Student: The target is sporulation protein YabP from Halobacteroidaceae: MSKHQVRMDNRELLEIEGVIEVINFSDEQISLATELGPLLILGEDLNIQQLNLDNGELIVDGYINGLDYSQDDNGDGILSNLFK

The starting nanobody is: EVQLLESGGGLVQPGGSLRLSCAASGRTSNLLAMGWFRQAPGKGREFVATIMLVGEGAYYGDSVKGRFTISRDNSKNTAYLQMNSLRAEDTAVYYCAAAEVLTTKPYLEEYYDYWGQGTQVTVSS

Here is the predicted structure of the unmutated complex.
Amino acid sequence: MSKHQVRMDNRELLEIEGVIEVINFSDEQISLATELGPLLILGEDLNIQQLNLDNGELIVDGYINGLDYSQDDNGDGILSNLFK
Amino acid sequence: EVQLLESGGGLVQPGGSLRLSCAASGRTSNLLAMGWFRQAPGKGREFVATIMLVGEGAYYGDSVKGRFTISRDNSKNTAYLQMNSLRAEDTAVYYCAAAEVLTTKPYLEEYYDYWGQGTQVTVSS
């Protein structure tokens, strides 16, 4: 079984496997812990449709502006890094 | 800064039903899940059910599947636990819990940030 996969359709639907936690959620940002590290989703009108416990599949809809794996701590990366 | 208030507990005969409510107050806009745990005398705390406050998802412990239904009313910041076909082994203090994260392991107590004081459910002849 793969640890983590991301599928995006039309920049409007994300299907993400291997999600451990949704750490933070708003209509513009979703911070995730995944099997392969933290993932920040950037977008507009973001919504969570469901989280499947069996494979850790998170389904997100909205308009996707970015996927960012560069966070190193607790899902708050960008602001944390600015204060270094 | 989130307070949880349980209600609806009480004494009921085997086979009966109860509906528990948990009202959240305070800074509730960051809550992503609400659920229930229970603790019988002399036992550890057991996961009962949790519901996502965004999207779709309700999850149940094996001992209550098919008998209990969790639901929510986001306009009232309230979660409900409908308990049907109650048995003596359902006797416990039921604790409402709430979390600011969603997790694939909702049965783990460590993922919940806020807890109610508990409400007693007693199933007895």
């Amino acid at each position: 079984m793969s640890k983590h996969q991301v599928r995006m359709d039309n920049r409007e639907l994300l299907e993400i496997e291997g999600v451990i936690e949704v750490i933070n959620f708003s209509d513009e940002q979703i911070s995730l812990a995944t099997e392969l590290g933290p993932l920040l989703i950037l977008g507009e009108d973001l919504n969570i449709q469901q989280l499947n416990l069996d494979n850790g599949e998170l389904i997100v809809d909205g308009y996707i502006n970015g996927l960012d794996y560069s966070q190193d701590d607790n899902g708050d990366g960008i602001l944390s890094n600015l204060f270094k | 800064e989130v307070q949880l208030l349980e209600s609806g507990g009480g004494l009921v005969q085997p086979g009966g039903s109860l509906r528990l409510s948990c009202a959240a107050s305070g800074r509730t806009s960051n809550l992503l899940a609400m659920g229930w745990f229970r603790q019988a005398p002399g036992k550890g705390r057991e996961f009962v059910a949790t519901i996502m406050l965004v999207g779709e998802g309700a999850y149940y412990g094996d001992s209550v599947k098919g008998r209990f239904t969790i639901s929510r009313d986001n306009s009232k910041n309230t979660a409900y636990l409908q308990m049907n076909s109650l048995r003596a082994e359902d006797t416990a203090v039921y604790y409402c819990a709430a979390a600011e994260v969603l997790t694939t392991k909702p049965y783990l107590e460590e993922y919940y940030d806020y807890w109610g004081q508990g409400t007693q459910v007693t199933v007895s002849s």

Tutor: Nothing here is measured; all structures and effects on binding are computed predictions.

Student: Numbering each chain sequentially, the first step makes binder replacements Y59L, T103I and P106F. Tyr59 hydrogen-bonds to the target's Leu51 backbone and, like Pro106, rests against its Leu53, which Thr103 only grazes. Does this make the binder less effective?

Tutor: Yes, far less, by prediction. No reliable pose emerges, so the contacts cannot explain why.

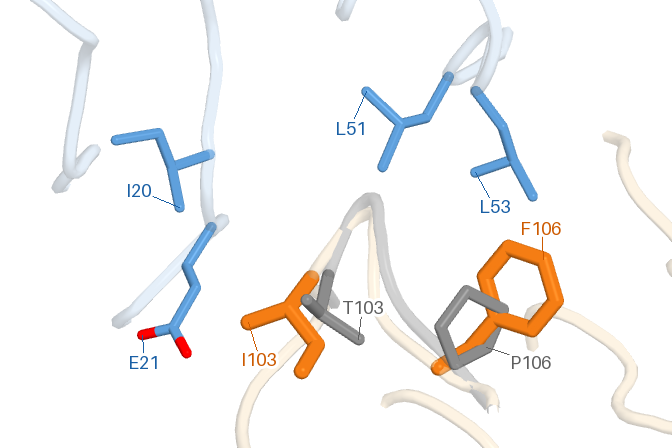
T103I and P106F are overlaid on the starting pose near target Ile20, Leu51 and Leu53, with old side chains gray, new ones orange and target residues blue. Here and below, any dashes link polar atoms that lie close in one sampled model; the text counts only contacts that most of the models share.

Student: Are E100G, T103Y and T104S expected to increase affinity? Glu100 and Thr103 make little contact, but Thr104 hydrogen-bonds to target Ile20's backbone and nestles against Ile20, Leu51 and Leu53.

Tutor: No, a decrease is expected. The binder docks differently, with Tyr103 on target Asn47 and Ser104 on target Phe25 and Asp27. Glycine may loosen the CDR3 loop.

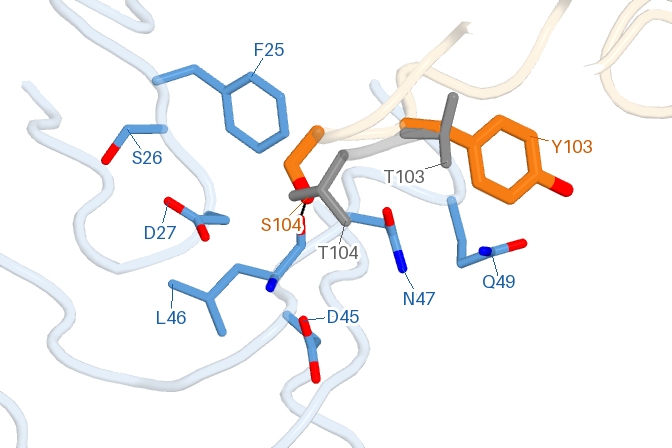
T104S and T103Y appear near target Phe25, Asp27 and Asn47, with the parent overlaid on the new pose.

Student: What about M52Y, T104S and P106L? Met52 lies against target Gln50 and Leu51, Thr104 bonds to target Ile20, and Pro106 meets target Leu53. Stronger or weaker?

Tutor: Predicted stronger, so this becomes the parent sequence. Tyr52 contacts target Leu51, Ser104 contacts target Leu53, and Leu106 has no steady partner. Several hydrogen bonds vanish, but binder Leu32 and Val101 gain packing against target Val22 and Glu21, respectively, which may compensate.

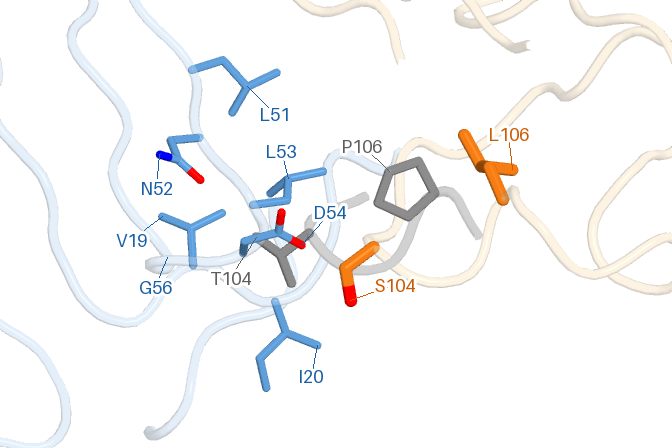
T104S and P106L appear near target Ile20, Leu51 and Leu53.

Student: Do G55E, L102M and T103G make binding less effective? Gly55 and Thr103 only skim the target, while Leu102 holds target Val22 through packing and a backbone hydrogen bond.

Tutor: Yes, predicted binding is far poorer, with no dependable pose. Glutamate near target Ile48 may put charge on a greasy surface.

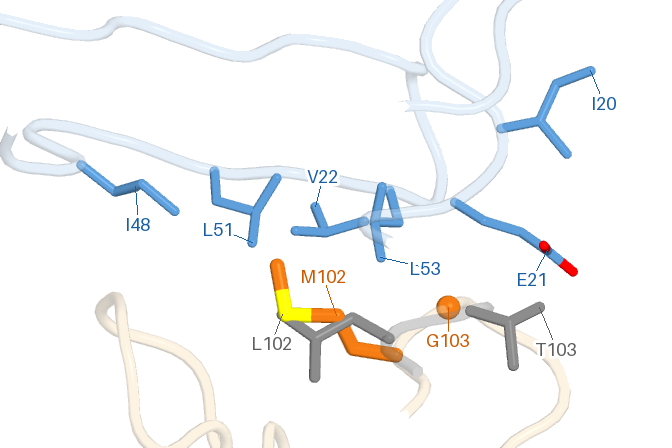
L102M and T103G are overlaid on the parent's pose near target Glu21 and Val22.

Student: Should Y52V, V54I and V101I raise affinity? Tyr52 meets target Leu51, Val54 meets target Phe25 and Ile48, and Val101 meets target Glu21 and Ile23.

Tutor: No, a large drop is expected, and the pose is uncertain. All three newcomers are hydrophobic, so shape probably matters too.

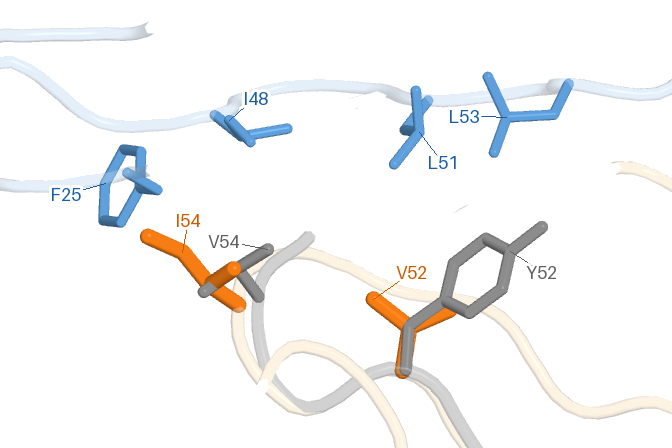
V54I and Y52V are overlaid on the parent's pose near target Phe25, Ile48 and Leu51.

Student: Y52D and L102I change the residues against target Leu51 and Val22. Is that variant stronger or weaker?

Tutor: Much weaker in the prediction, with no convincing placement. Aspartate is plausibly a poor substitute for an aromatic ring against leucine.

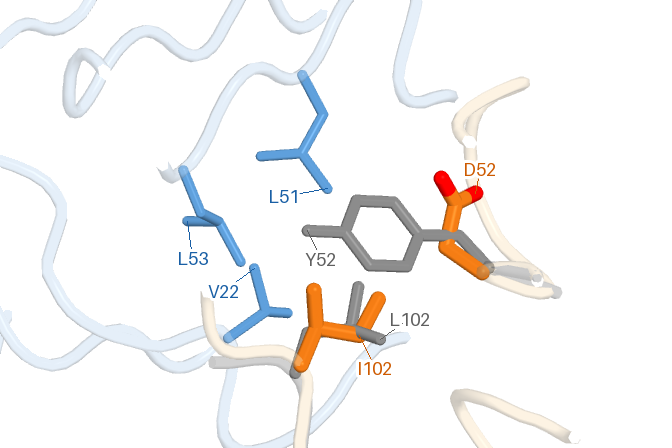
L102I and Y52D are overlaid on the parent's pose near target Val22 and Leu51.

Student: Leu32 and Leu102 both press on target Val22, and Tyr59 now just brushes target Asp54. Do L32T, Y59F and L102Y impair binding?

Tutor: Yes, severely, as modelled, and no pose is trustworthy. Polar threonine and bulky tyrosine may fit around that valine less well than leucines.

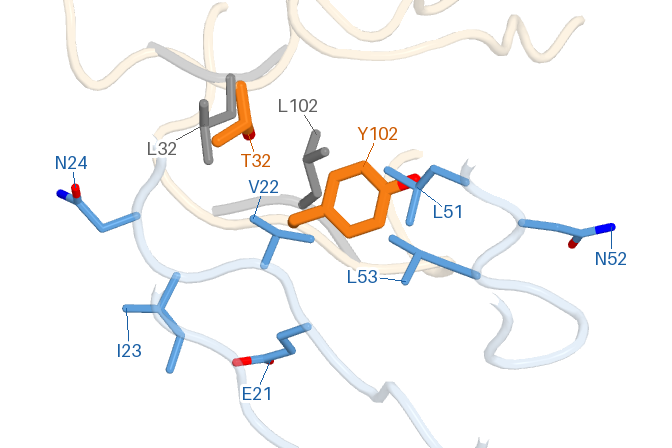
L102Y and L32T are overlaid on the parent's pose near target Val22, Ile23 and Asn24.

Student: Is higher affinity expected from G55A, Y59H and L102I? Gly55 and Tyr59 graze target Ile48 and Asp54, respectively, while Leu102 holds target Val22.

Tutor: Yes, an increase is expected, and all three enter the parent sequence. Ala55 fits against target Ile48 and Leu51, Ile102 keeps its hold on Val22 and adds Leu51, and His59 lacks steady contact. The added nonpolar packing may help, though some is lost elsewhere and no replacement is isolated.

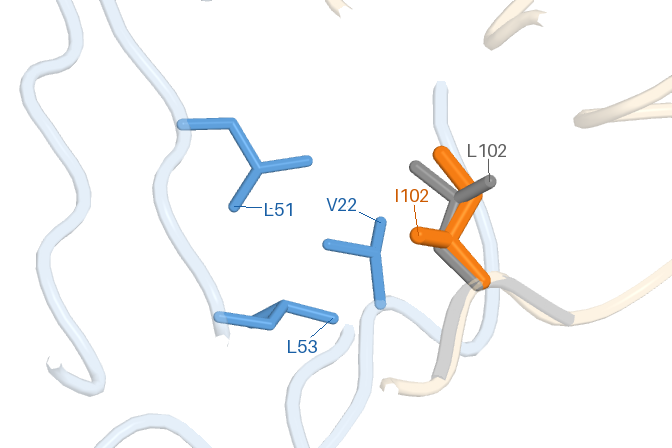
L102I appears beside target Val22, Leu51 and Leu53.

Student: With I102L and S104A, is the binder stronger or weaker? Ile102 touches target Val22 and Leu51, while Ser104 now hardly reaches target Ile20 and Leu53.

Tutor: Predicted stronger, and both are carried forward. Leu102 retains the Val22 backbone bond and packing, while Ala104 settles against target Leu53. Shedding a hydroxyl plausibly suits that leucine, although either replacement could be responsible.

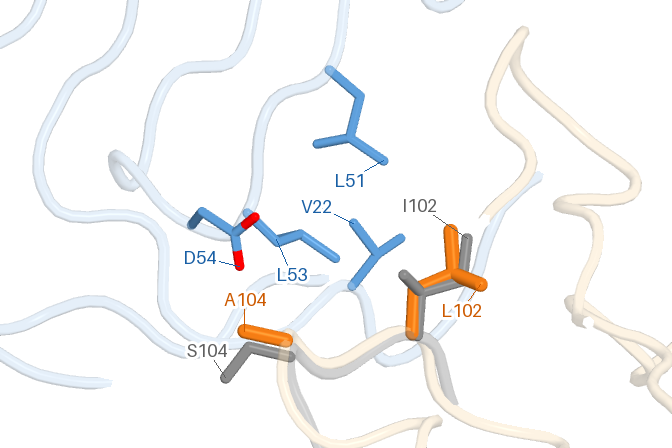
I102L and S104A appear near target Val22, Leu51 and Leu53.

Student: Do A55G and E56I make the binder less effective? Ala55 sits against target Ile48 and Leu51, and Glu56 grazes the latter.

Tutor: Yes, far less, by prediction. Gly55 scarcely reaches target Ile48, and Ile56 gains no packing. Losing alanine's methyl group may leave a gap.

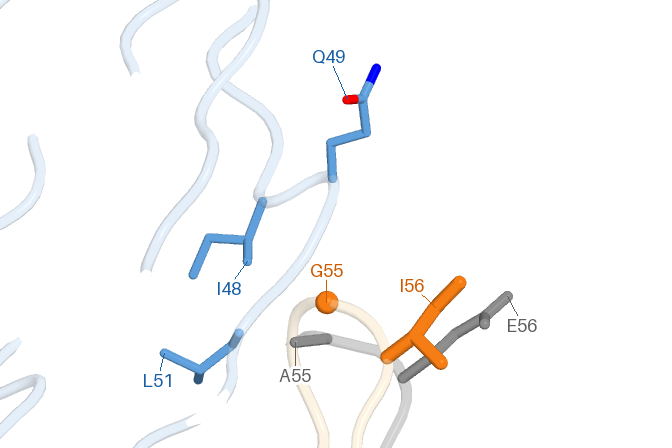
A55G and E56I appear near target Ile48, Gln49 and Leu51.

Student: Should L32V and L102I increase affinity? Both leucines contact target Val22.

Tutor: No, a large decrease is expected, without a reliable pose. Ile102 featured in an earlier improvement, so suspicion leans toward the shorter Val32, though the background differs.

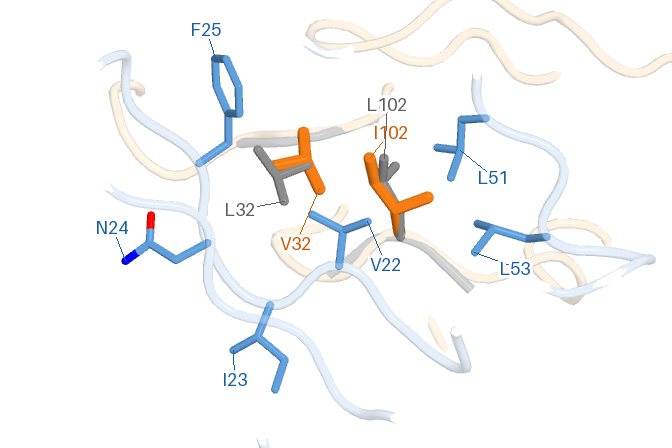
L102I and L32V are overlaid on the parent's pose near target Val22, Asn24 and Leu51.

Student: Take L32V, V101W and T103K. Leu32 touches target Val22, Val101 lies on target Glu21 and Ile23, and Thr103 makes only glancing contact. Stronger or weaker?

Tutor: Far weaker as computed, with the placement unresolved. Tryptophan may crowd the target's strand, or valine may fall short of it.

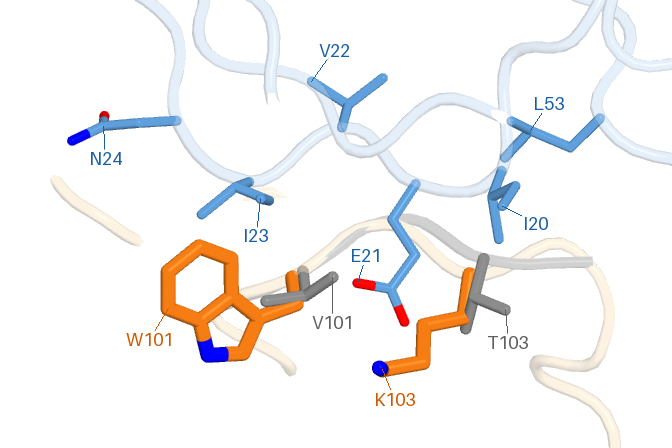
V101W and T103K are overlaid on the parent's pose near target Ile20, Glu21 and Ile23.

Student: Do Y52L, E100L and T103V reduce binding? Tyr52 rests on target Leu51, while Glu100 and Thr103 skim the target's Ile20 to Ile23 stretch.

Tutor: Yes, a steep loss is predicted, with no clear pose. Extra hydrophobicity apparently isn't enough, and the lost ring may matter.

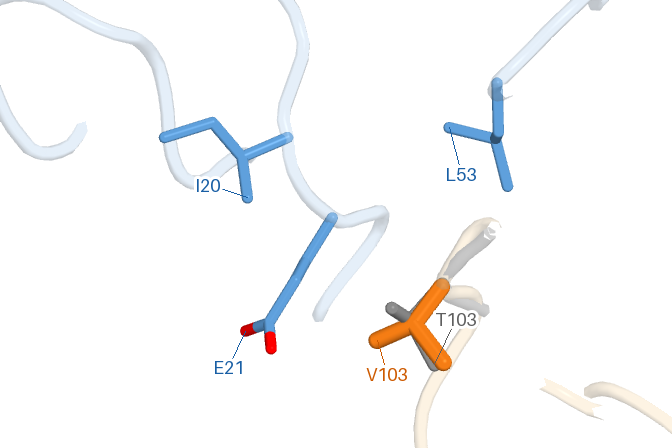
T103V is overlaid on the parent's pose near target Ile20, Glu21 and Leu53.

Student: Are Y52W, V54M and A104P expected to improve affinity? The old residues contact target Leu51, Phe25 and Leu53, respectively.

Tutor: No, a sharp fall is expected, and docking is uncertain. Larger side chains might clash, or proline might distort CDR3.

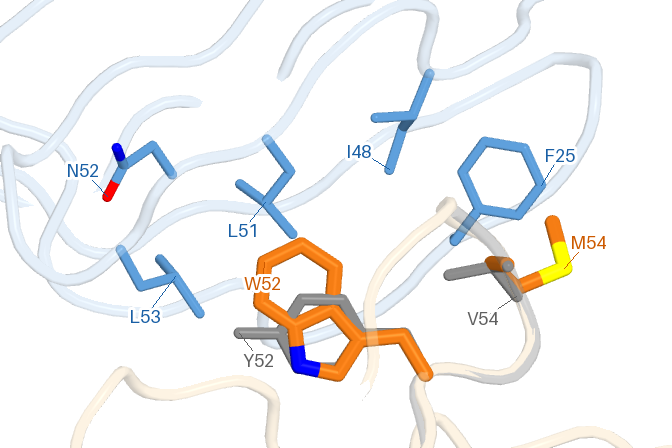
V54M and Y52W are overlaid on the parent's pose near target Phe25, Ile48 and Leu51.

Student: Val54 leans on target Phe25, and Ala55 on target Ile48 and Leu51. Do V54T and A55D give a stronger or weaker binder?

Tutor: Much weaker, by prediction. Thr54 contacts target Phe25 and Ile48, while Asp55 trades alanine's packing for a hydrogen bond to target Leu51's backbone. That bond probably cannot repay the cost of stripping water from polar groups.

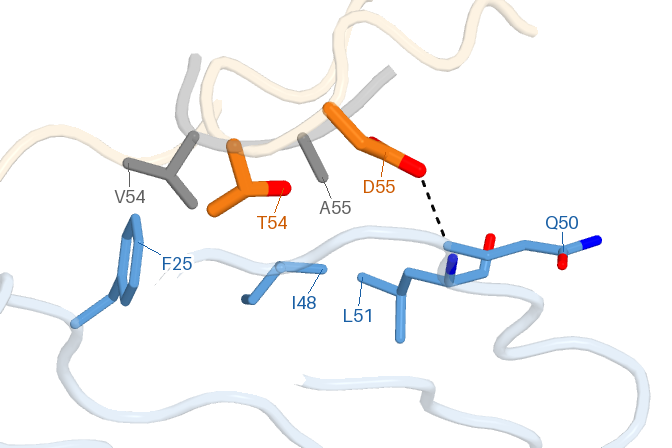
A55D and V54T appear near target Phe25, Ile48 and Leu51.

Student: Do L32F, V54D and E100K make binding less effective? Leu32 meets target Val22, Val54 meets target Phe25, and Glu100 has only marginal contact.

Tutor: Yes, far less in the model, with no credible pose. Charge beside the target's phenylalanine is one possible cause, and bulk at binder position 32 another.

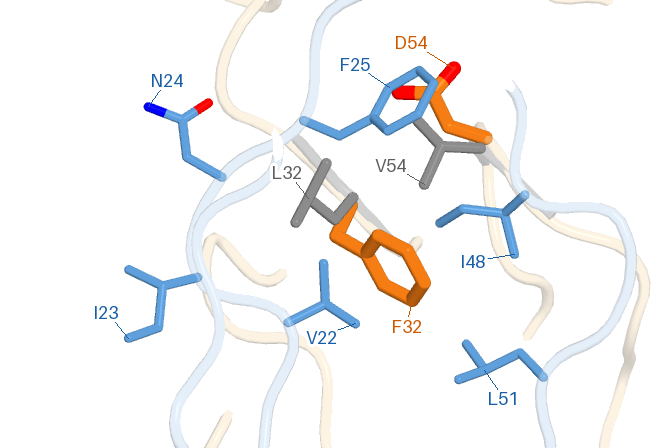
L32F and V54D are overlaid on the parent's pose near target Val22, Phe25 and Ile48.

Student: Should E56D, V101K and A104S raise affinity? Glu56 brushes target Leu51, Val101 covers target Glu21 and Ile23, and Ala104 touches target Leu53.

Tutor: No, a large decrease is expected. The pose changes: Asp56 bonds to target Ile23's backbone, Lys101 bonds to target Gln49, and Ser104 meets target Asp27. These polar contacts seem a poor exchange for the earlier packing.

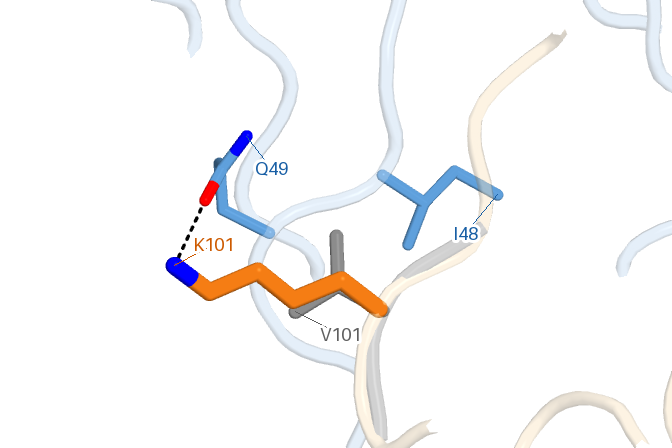
V101K appears near target Ile48 and Gln49, with the parent overlaid on the new pose.

Student: Which design is best overall?

Tutor: The one carrying M52Y, G55A, Y59H, T104A and P106L, which has a confidently modelled interface and is predicted to bind far better than the start: EVQLLESGGGLVQPGGSLRLSCAASGRTSNLLAMGWFRQAPGKGREFVATIYLVAEGAHYGDSVKGRFTISRDNSKNTAYLQMNSLRAEDTAVYYCAAAEVLTAKLYLEEYYDYWGQGTQVTVSS

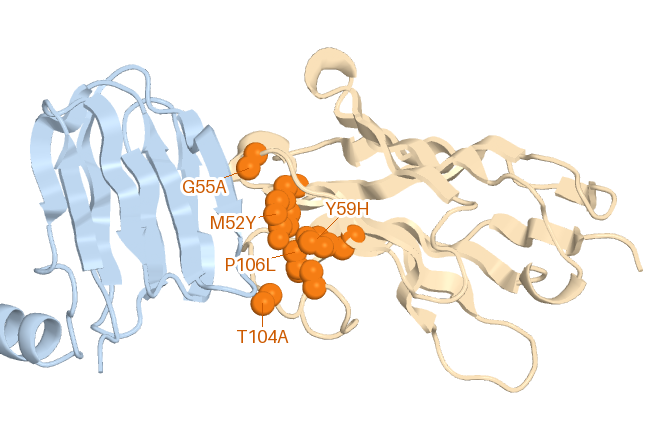
The whole complex shows the target in pale blue and the binder in pale orange, with side chains changed from the start as orange spheres.

Student: What does this target want from a binder?

Tutor: The predictions favor closely fitted, largely nonpolar contacts. In CDR3, that means Leu102 bonding to target Val22's backbone, compact Val101 over target Glu21 and Ile23, and small Ala104 against target Leu53. In CDR1, Leu32 also covers Val22. In CDR2, they favor aromatic Tyr52 on target Leu51, Val54 on target Phe25, and Ala55 against target Ile48 and Leu51.

They disfavor variants with charge at binder positions 52, 54, 55 or 101, extra bulk at 54 or 101, or substitutes for Leu32. Because replacements always come in groups, each preference is an inference, but snug packing appears to count for more than added hydrogen bonds.